# Mutations in a helical minibinder against a Vibrionaceae outer membrane protein

The target was an outer membrane protein from Vibrionaceae containing a beta-barrel domain. The binding site lay mostly across its strands, took in a few loop residues, and included both hydrophobic and polar side chains.

Target sequence: MKKALLLLPLLLSSTAFAGNHQIGFGIGGGSTDGPNDWSDSGFAGKIDYAYQFHPNFAAEIGYAGVAGMTSNIVTTVLGTTKQEVQYSTGFVGLKAGVSPVSFLNLYVVGGANYSDVEKTYTPSGGTERTDSHTGLHPYYGAGTELVFFSTVGLNLEYRKFVLADDFESDVVFAGMNIKF

Starting 75-residue minibinder: NHHHLKEEVERTRREALEAFDEFRAAAKELIDVSADGDSSDEEILRALARYGEKNFKTAVAPLRYEEAKRRLRRQ

In silico complex, binder last:
């Protein structure tokens, strides 16, 4: 009985205006690559909001970033050089999708992202440095979503963010969307 | 001080790794419950709630780690 009371708020949410609004969050992993063999892999997080203005289309706004949980260490002929790349990005775009069956959505996303790319490195025999670059660039991706109780979606999606300073990131996110 | 900041970096790193382990366990539980044909709607919903909780916590934990690293670099 008391566990059923925890279910009631989610069920009531499923009836409020048919999920035209969506808050999503996810975690992911992937790589961030750039010129001169700059590369890092990392742990990503994303939070977004979407508004469904048509059965097949939604507008989205969100924030994503890669946290440096591991660093690349590049050994050179003269010594060890630490190289880390991390970024954060705010994005605005569109989601377009179809529902082949009632519990499944297939979608693509695309838009613009404003990124802040931070490069951290230690020259051989030198001190650690961090350079930061910002820029506005496109992103795109594709994903799939399983819908439970008309209110909760579990999604798996791929996104490519074109970033500042000629970097780009490929990330796979696993997440949850709450529709209300 | 410098020792406090280094400790904070180590603590937030551990917390992020622990959060990921918890999320991995929640995701496995959700898969197992969803694959079991005898699972009730309540069991599935509980697994969804845990997945969402751990997913969100894991999305936030790396941000604390990155902030701790920035504070140490500003030392």
């Amino acid at each position: 009985m008391k566990k059923a009371l925890l279910l009631l708020p989610l069920l009531l949410s499923s009836t409020a205006f048919a999920g035209n609004h969506q808050i999503g969050f996810g975690i992911g992993g992937g790589s961030t690559d750039g010129p001169n063999d700059w590369s890092d892999s990392g742990f990503a997080g994303k939070i977004d909001y979407a508004y469904q203005f048509h059965p097949n289309f939604a507008a989205e706004i969100g924030y994503a970033g890669v946290a440096g949980m591991t660093s690349n260490i590049v050994t050179t002929v003269l010594g060890t050089t630490k190289q880390e790349v991390q970024y954060s990005t705010g994005f605005v775009g569109l989601k377009a999708g179809v529902s082949p069956v009632s519990f499944l959505n297939l979608y693509v996303v695309g838009g613009a992202n404003y990124s802040d790319v931070e490069k951290t490195y230690t020259p051989s025999g030198g001190t650690e440095r961090t350079d930061s670059h910002t820029g506005l660039h496109p992103y795109y991706g594709a994903g799939t979503e399983l819908v439970f109780f008309s209110t909760v979606g579990l999604n798996l999606e791929y996104r490519k963010f074109v970033l500042a300073d000629d970097f780009e990131s490929d990330v796979v996110f696993a997440g949850m969307n709450i529709k209300f | 001080n410098h020792h406090h900041l280094k400790e904070e970096v180590e603590r937030t790193r551990r917390e992020a790794l622990e959060a990921f382990d918890e999320f991995r366990a929640a995701a496995k539980e959700l898969i197992d419950v969803s694959a079991d044909g005898d699972s009730s709607d309540e069991e599935i919903l509980r697994a969804l709630a845990r997945y969402g909780e751990k997913n969100f916590k894991t999305a936030v934990a790396p941000l604390r780690y990155e902030e701790a690293k920035r504070r140490l670099r500003r030392q």

All structures and effects on binding were computed, not measured. Each step made one binder mutation in the template, the best design up to that point.

## 1. Leu17Lys

Leu17Lys was predicted to weaken binding greatly. In helix 1, Leu17 had rested against target Met69, whereas the lysine variant could not be placed reliably on the target. A charge was probably ill suited to this hydrophobic contact.

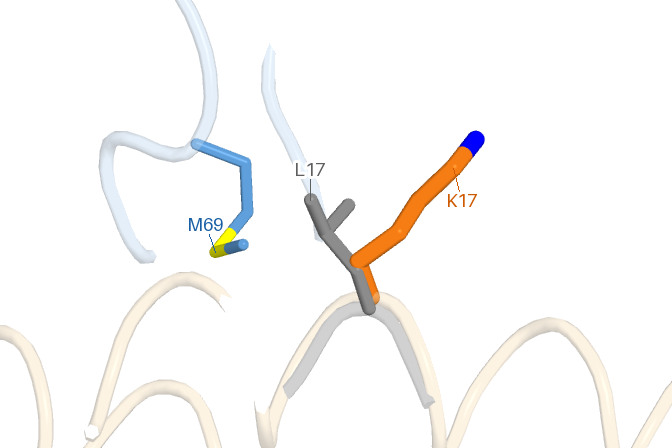
Leu17Lys overlaid on the template pose, with the old side chain in gray, the new one in orange and target Met69 in blue. In every panel, a dashed line is a polar contact in that particular model; only those that persist from model to model count as bonds in the text.

## 2. Leu45Val

Leu45Val was predicted to be harmless but offered no gain, so leucine stayed. Either side chain at this helix 2 position met target Phe149, suggesting that a smaller aliphatic group sufficed.

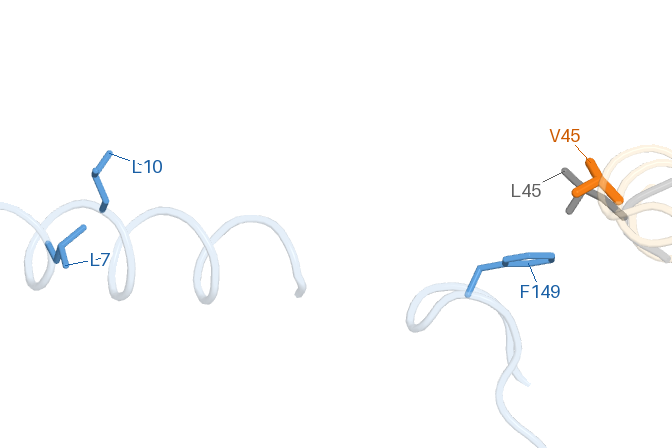
Leu45Val with target Leu7, Leu10 and Phe149.

## 3. Gly52Leu

Gly52Leu ranked far lower than the template. Gly52, in helix 2, had only grazed target Phe25 and Met176, and leucine left the binding mode uncertain. The helix may have approached the barrel too closely here to accommodate a bulky side chain.

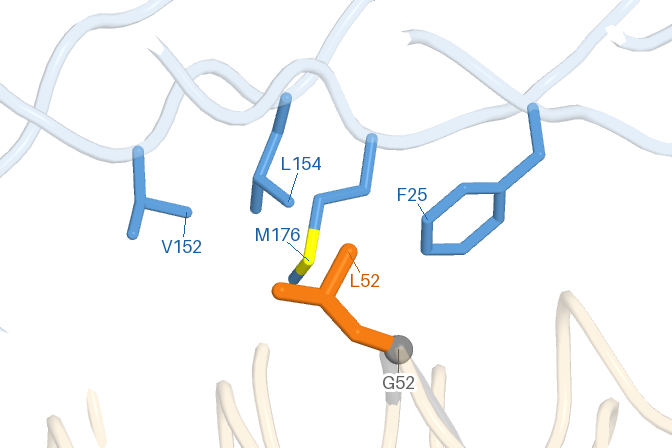
Gly52Leu overlaid on the template pose, with target Phe25, Val152, Leu154 and Met176.

## 4. Asp41Ile

Asp41Ile was expected to reduce affinity sharply. Asp41, early in helix 2, had lain against target Phe149. Although isoleucine ordinarily suits an aromatic neighbor, the variant yielded no dependable complex.

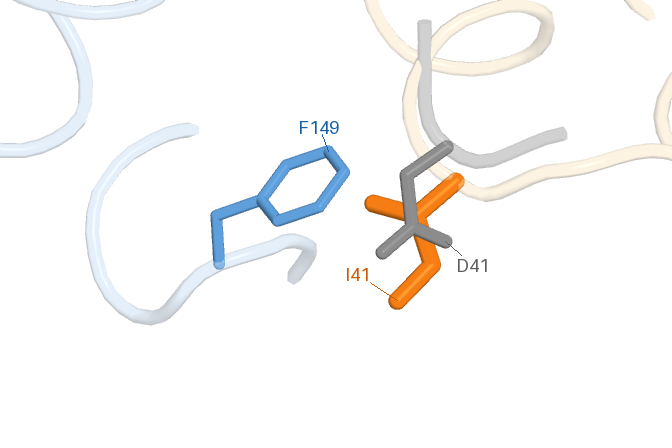
Asp41Ile overlaid on the template pose, beside target Phe149.

## 5. Asp41Phe

Asp41Phe was predicted to be very harmful. Replacing the aspartate beside target Phe149 again left the binder's placement unresolved. The contacts explained neither result, though aspartate may have stabilized the start of the helix, where negative charge is generally favorable.

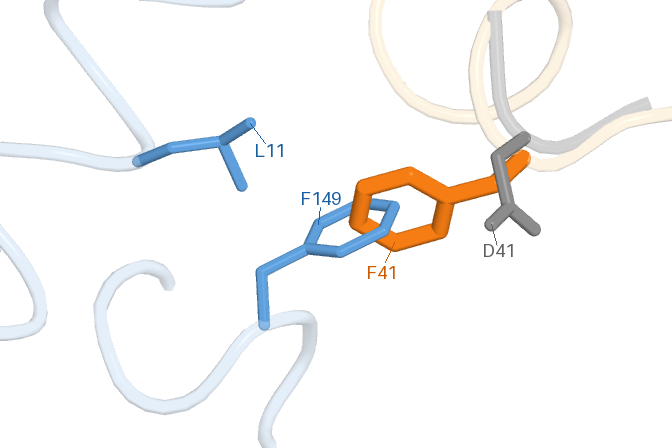
Asp41Phe overlaid on the template pose, with target Leu11 and Phe149.

## 6. Glu66Ile

With Glu66Ile, the design was predicted to bind far better and became the template. In helix 2, Glu66 had touched target Ala67 and hydrogen-bonded to the Gly68 backbone. Isoleucine gave up that bond but nestled against target Gly65, Val66, Ala67 and Gln86. A compact hydrophobic group apparently suited this largely nonpolar patch better than a carboxylate. Elsewhere, binder Ala59 and Pro62 reached target Gly26 and Ala44, respectively, while binder Arg73 lost its salt bridge to target Glu118.

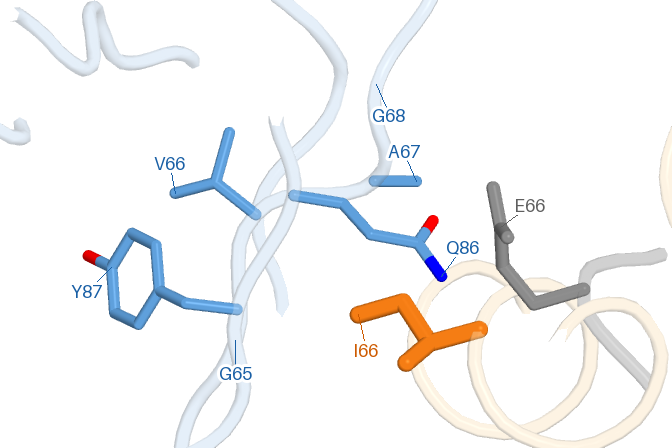
Glu66Ile with target Gly65, Val66, Ala67, Gly68 and Gln86.

## 7. Phe23Tyr

Phe23Tyr was expected to enhance affinity and was carried forward. Both rings leaned from helix 1 onto target Ile27, and the hydroxyl made no evident hydrogen bond to the target. The benefit may have been indirect, as binder Asp41 and Thr58 regained contact with target Phe149 and Phe43, respectively.

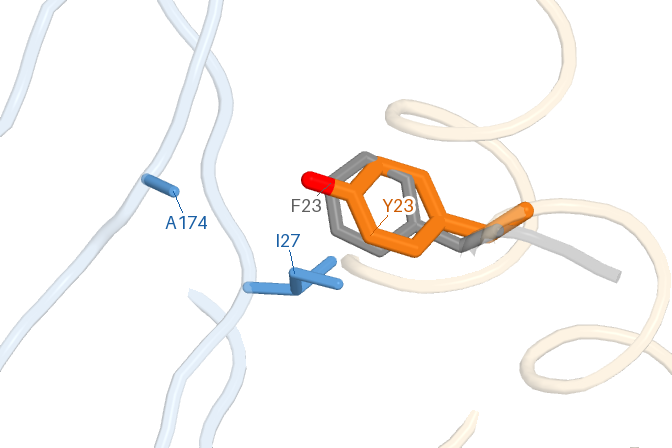
Phe23Tyr with target Ile27 and Ala174.

## 8. Arg74Asn

Arg74Asn ranked lower and was set aside. Near the end of helix 2, Arg74 had formed salt bridges with target Asp116 and Glu118, whereas asparagine kept no persistent contact. Complete withdrawal from this acidic patch may have contributed, although that did not establish a need for the salt bridges themselves.

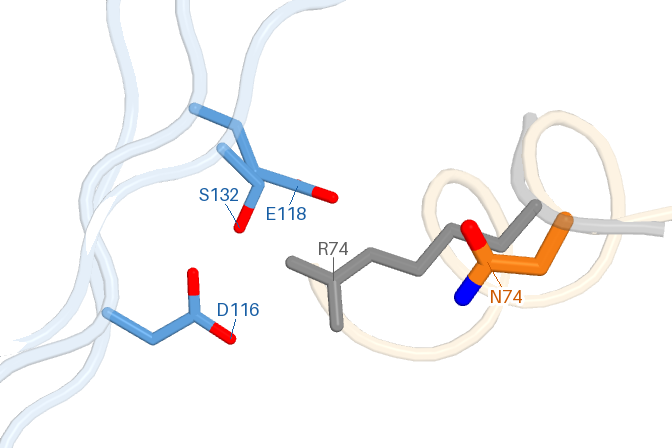
Arg74Asn with target Asp116, Glu118 and Ser132.

## 9. Ile66Phe

Ile66Phe was predicted to weaken binding substantially. The ring abandoned target Gly65, Val66 and Ala67 and lay instead against Gln86, Tyr87, Ser88 and Glu118. Binder Arg73 also replaced Arg70 in pairing with target Glu118. Phenylalanine was probably too large for the patch that isoleucine occupied.

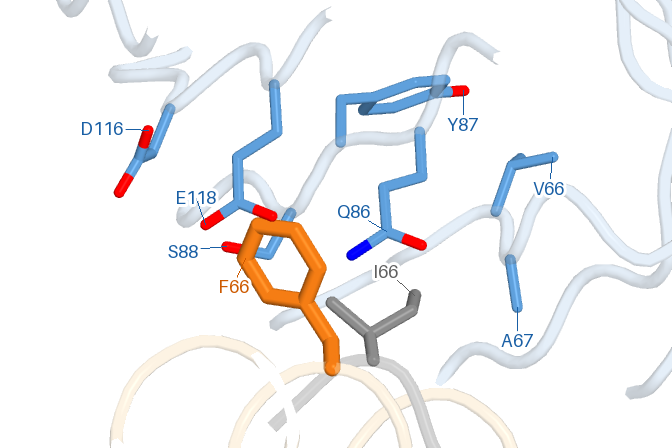
Ile66Phe with target Val66, Ala67, Gln86, Tyr87, Ser88 and Glu118.

## 10. Ala59Thr

The Ala59Thr variant was predicted to bind worse. Ala59, in helix 2, had touched target Gly26. Threonine added Phe25, Gly45 and Lys46, along with a hydrogen bond to the Gly26 backbone. These extra contacts may have reflected crowding by a branched, polar group more than a better fit.

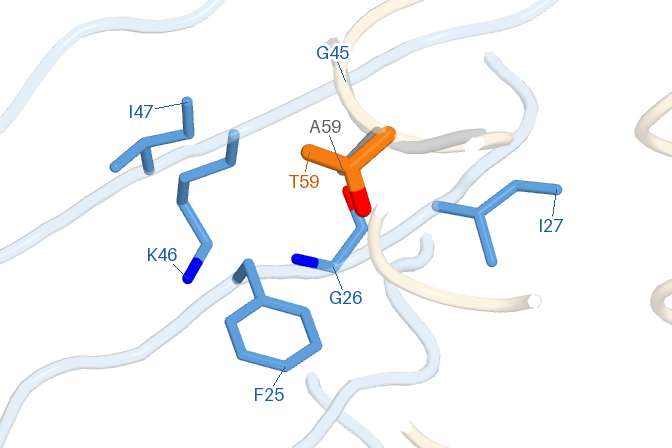
Ala59Thr with target Phe25, Gly26, Gly45 and Lys46.

## 11. Leu45Ile

Leu45Ile ranked about level with the template, which was retained. Isoleucine preserved the contact with target Phe149, as valine had, suggesting that the exact aliphatic shape mattered little.

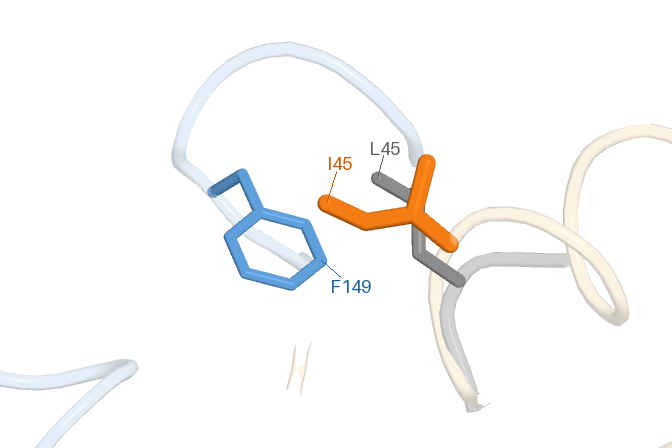
Leu45Ile beside target Phe149.

## 12. Gly52Val

Gly52Val was expected to reduce affinity severely. Valine pressed on target Met176, which glycine had only brushed, while binder Asp41, Leu48 and Asn55 parted from target Phe149, Phe148 and Phe25, respectively. Added bulk probably wedged the helix away from the barrel, consistent with the leucine result.

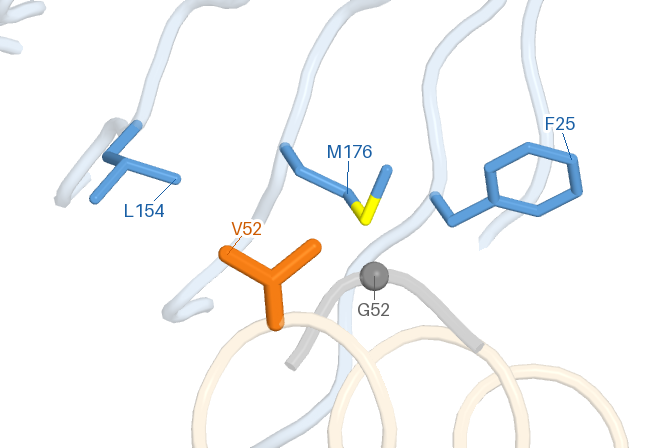
Gly52Val with target Phe25, Leu154 and Met176.

## 13. Leu48Arg

Leu48Arg was predicted to be harmful. From helix 2, Leu48 had reached into a cluster formed by target Phe148, Phe149 and Leu154, of which arginine retained only Phe148. Its charged tip was presumably a poor match for this nonpolar surface.

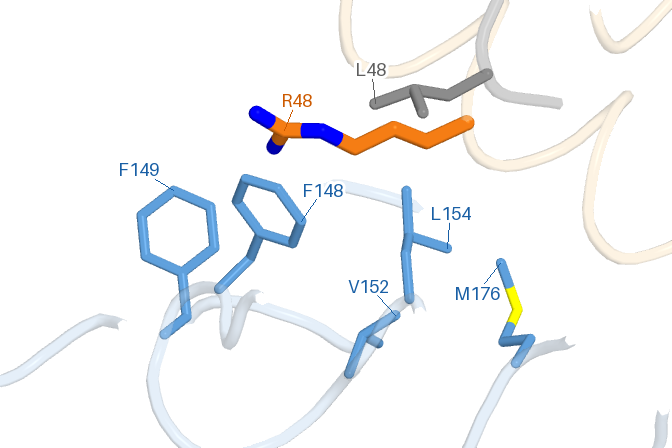
Leu48Arg with target Phe148, Phe149, Leu154 and Met176.

## 14. Phe56Leu

Phe56Leu was expected to leave affinity essentially unchanged and was not adopted. Leucine met target Phe25 from helix 2 just as phenylalanine had, implying that this hydrophobic contact did not require an aromatic ring.

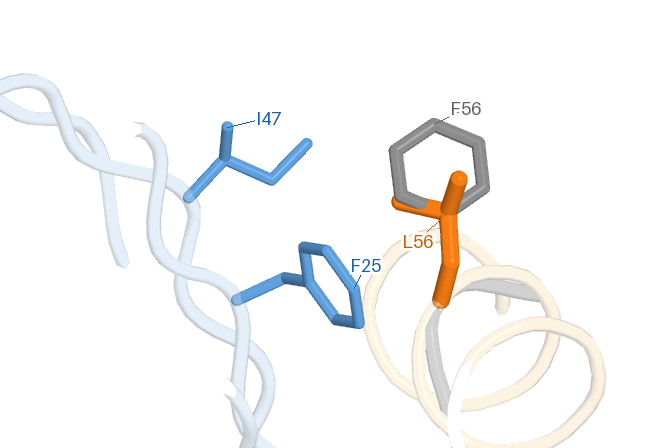
Phe56Leu with target Phe25 and Ile47.

## 15. Tyr51Trp

With Tyr51Trp, the design ranked lower. Tryptophan kept this helix 2 position's contact with target Leu154 and added Met176. However, binder Leu48 separated from target Phe148 and Phe149, and binder Asp41 also lost Phe149. The larger ring seemed to gain its contact at the expense of neighboring packing.

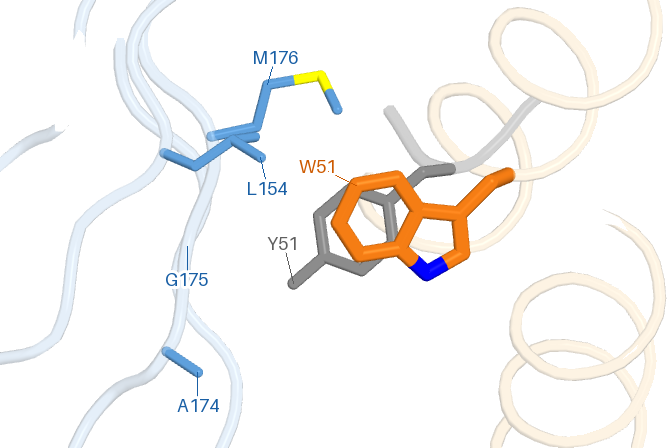
Tyr51Trp with target Leu154, Ala174, Gly175 and Met176.

## 16. Pro62Phe

Pro62Phe was predicted to strengthen binding and entered the template. Proline had contacted target Phe43 and Ala44; phenylalanine kept both and extended to Ile27. The ring probably covered this hydrophobic surface more fully, and removing proline may also have regularized helix 2. Farther along, binder Ile66 gained a backbone hydrogen bond to target Gln86, while binder Arg70 lost its salt bridge to target Glu118.

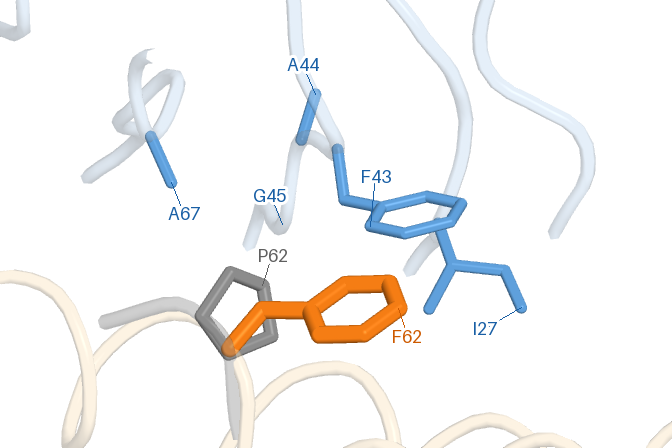
Pro62Phe with target Ile27, Phe43 and Ala44.

## 17. Arg74His

Arg74His was predicted to be harmless, with no advantage, and arginine remained. Arg74 had formed salt bridges with target Asp116 and Glu118 and a hydrogen bond with Ser132, whereas histidine merely skimmed Glu118 and Ser132. The salt bridges thus appeared dispensable, and the contacts did not clearly explain why histidine was tolerated when asparagine, in an earlier template, was not.

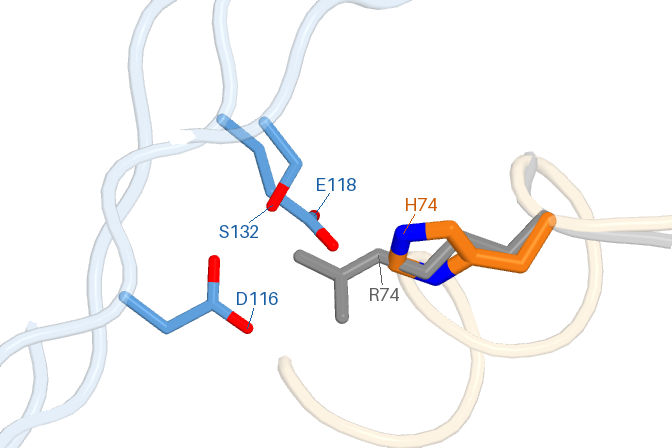
Arg74His with target Asp116, Glu118 and Ser132.

## 18. Arg70Lys

Arg70Lys ranked about the same, leaving the template unchanged. Late in helix 2, lysine reproduced arginine's hydrogen bond to target Ser88, salt bridge with Asp116 and packing against Glu118. Either long, basic side chain seemed adequate.

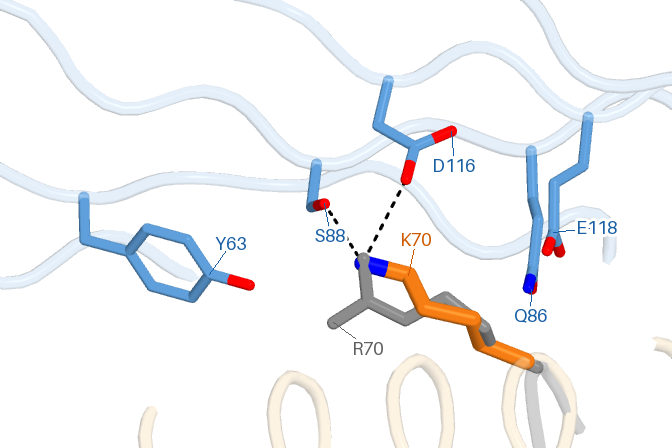
Arg70Lys with target Ser88, Asp116 and Glu118.

## Final design and target preferences

The best design carried Phe23Tyr/Pro62Phe/Glu66Ile. It ranked far higher than the start, and its interface was predicted with confidence.

Final sequence: NHHHLKEEVERTRREALEAFDEYRAAAKELIDVSADGDSSDEEILRALARYGEKNFKTAVAFLRYIEAKRRLRRQ

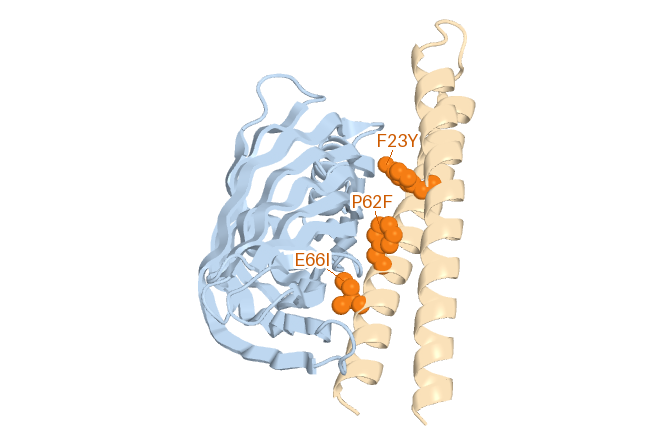
The final complex, with the target in pale blue, the binder in pale orange and the Phe23Tyr/Pro62Phe/Glu66Ile side chains as orange spheres.

The predictions favored a largely hydrophobic helical face laid closely across the barrel. The largest gain came from isoleucine at binder position 66, against target Gly65, Val66 and Ala67, with further gains from binder Tyr23 and Phe62 around target Ile27. Leucine at position 48 suited the cluster around target Phe148, while positions 45 and 56 accepted the other hydrophobic residues tried. Facing target Asp116 and Glu118, position 70 accepted arginine or lysine, and position 74 arginine or histidine, but not asparagine.

The predictions disfavored enlarging binder Gly52, Ala59, Tyr51 or Ile66, putting positive charge in place of Leu17 or Leu48, and making Asp41 hydrophobic. An added contact was not enough in itself: side chains apparently had to match both the chemistry of the surface and the space available.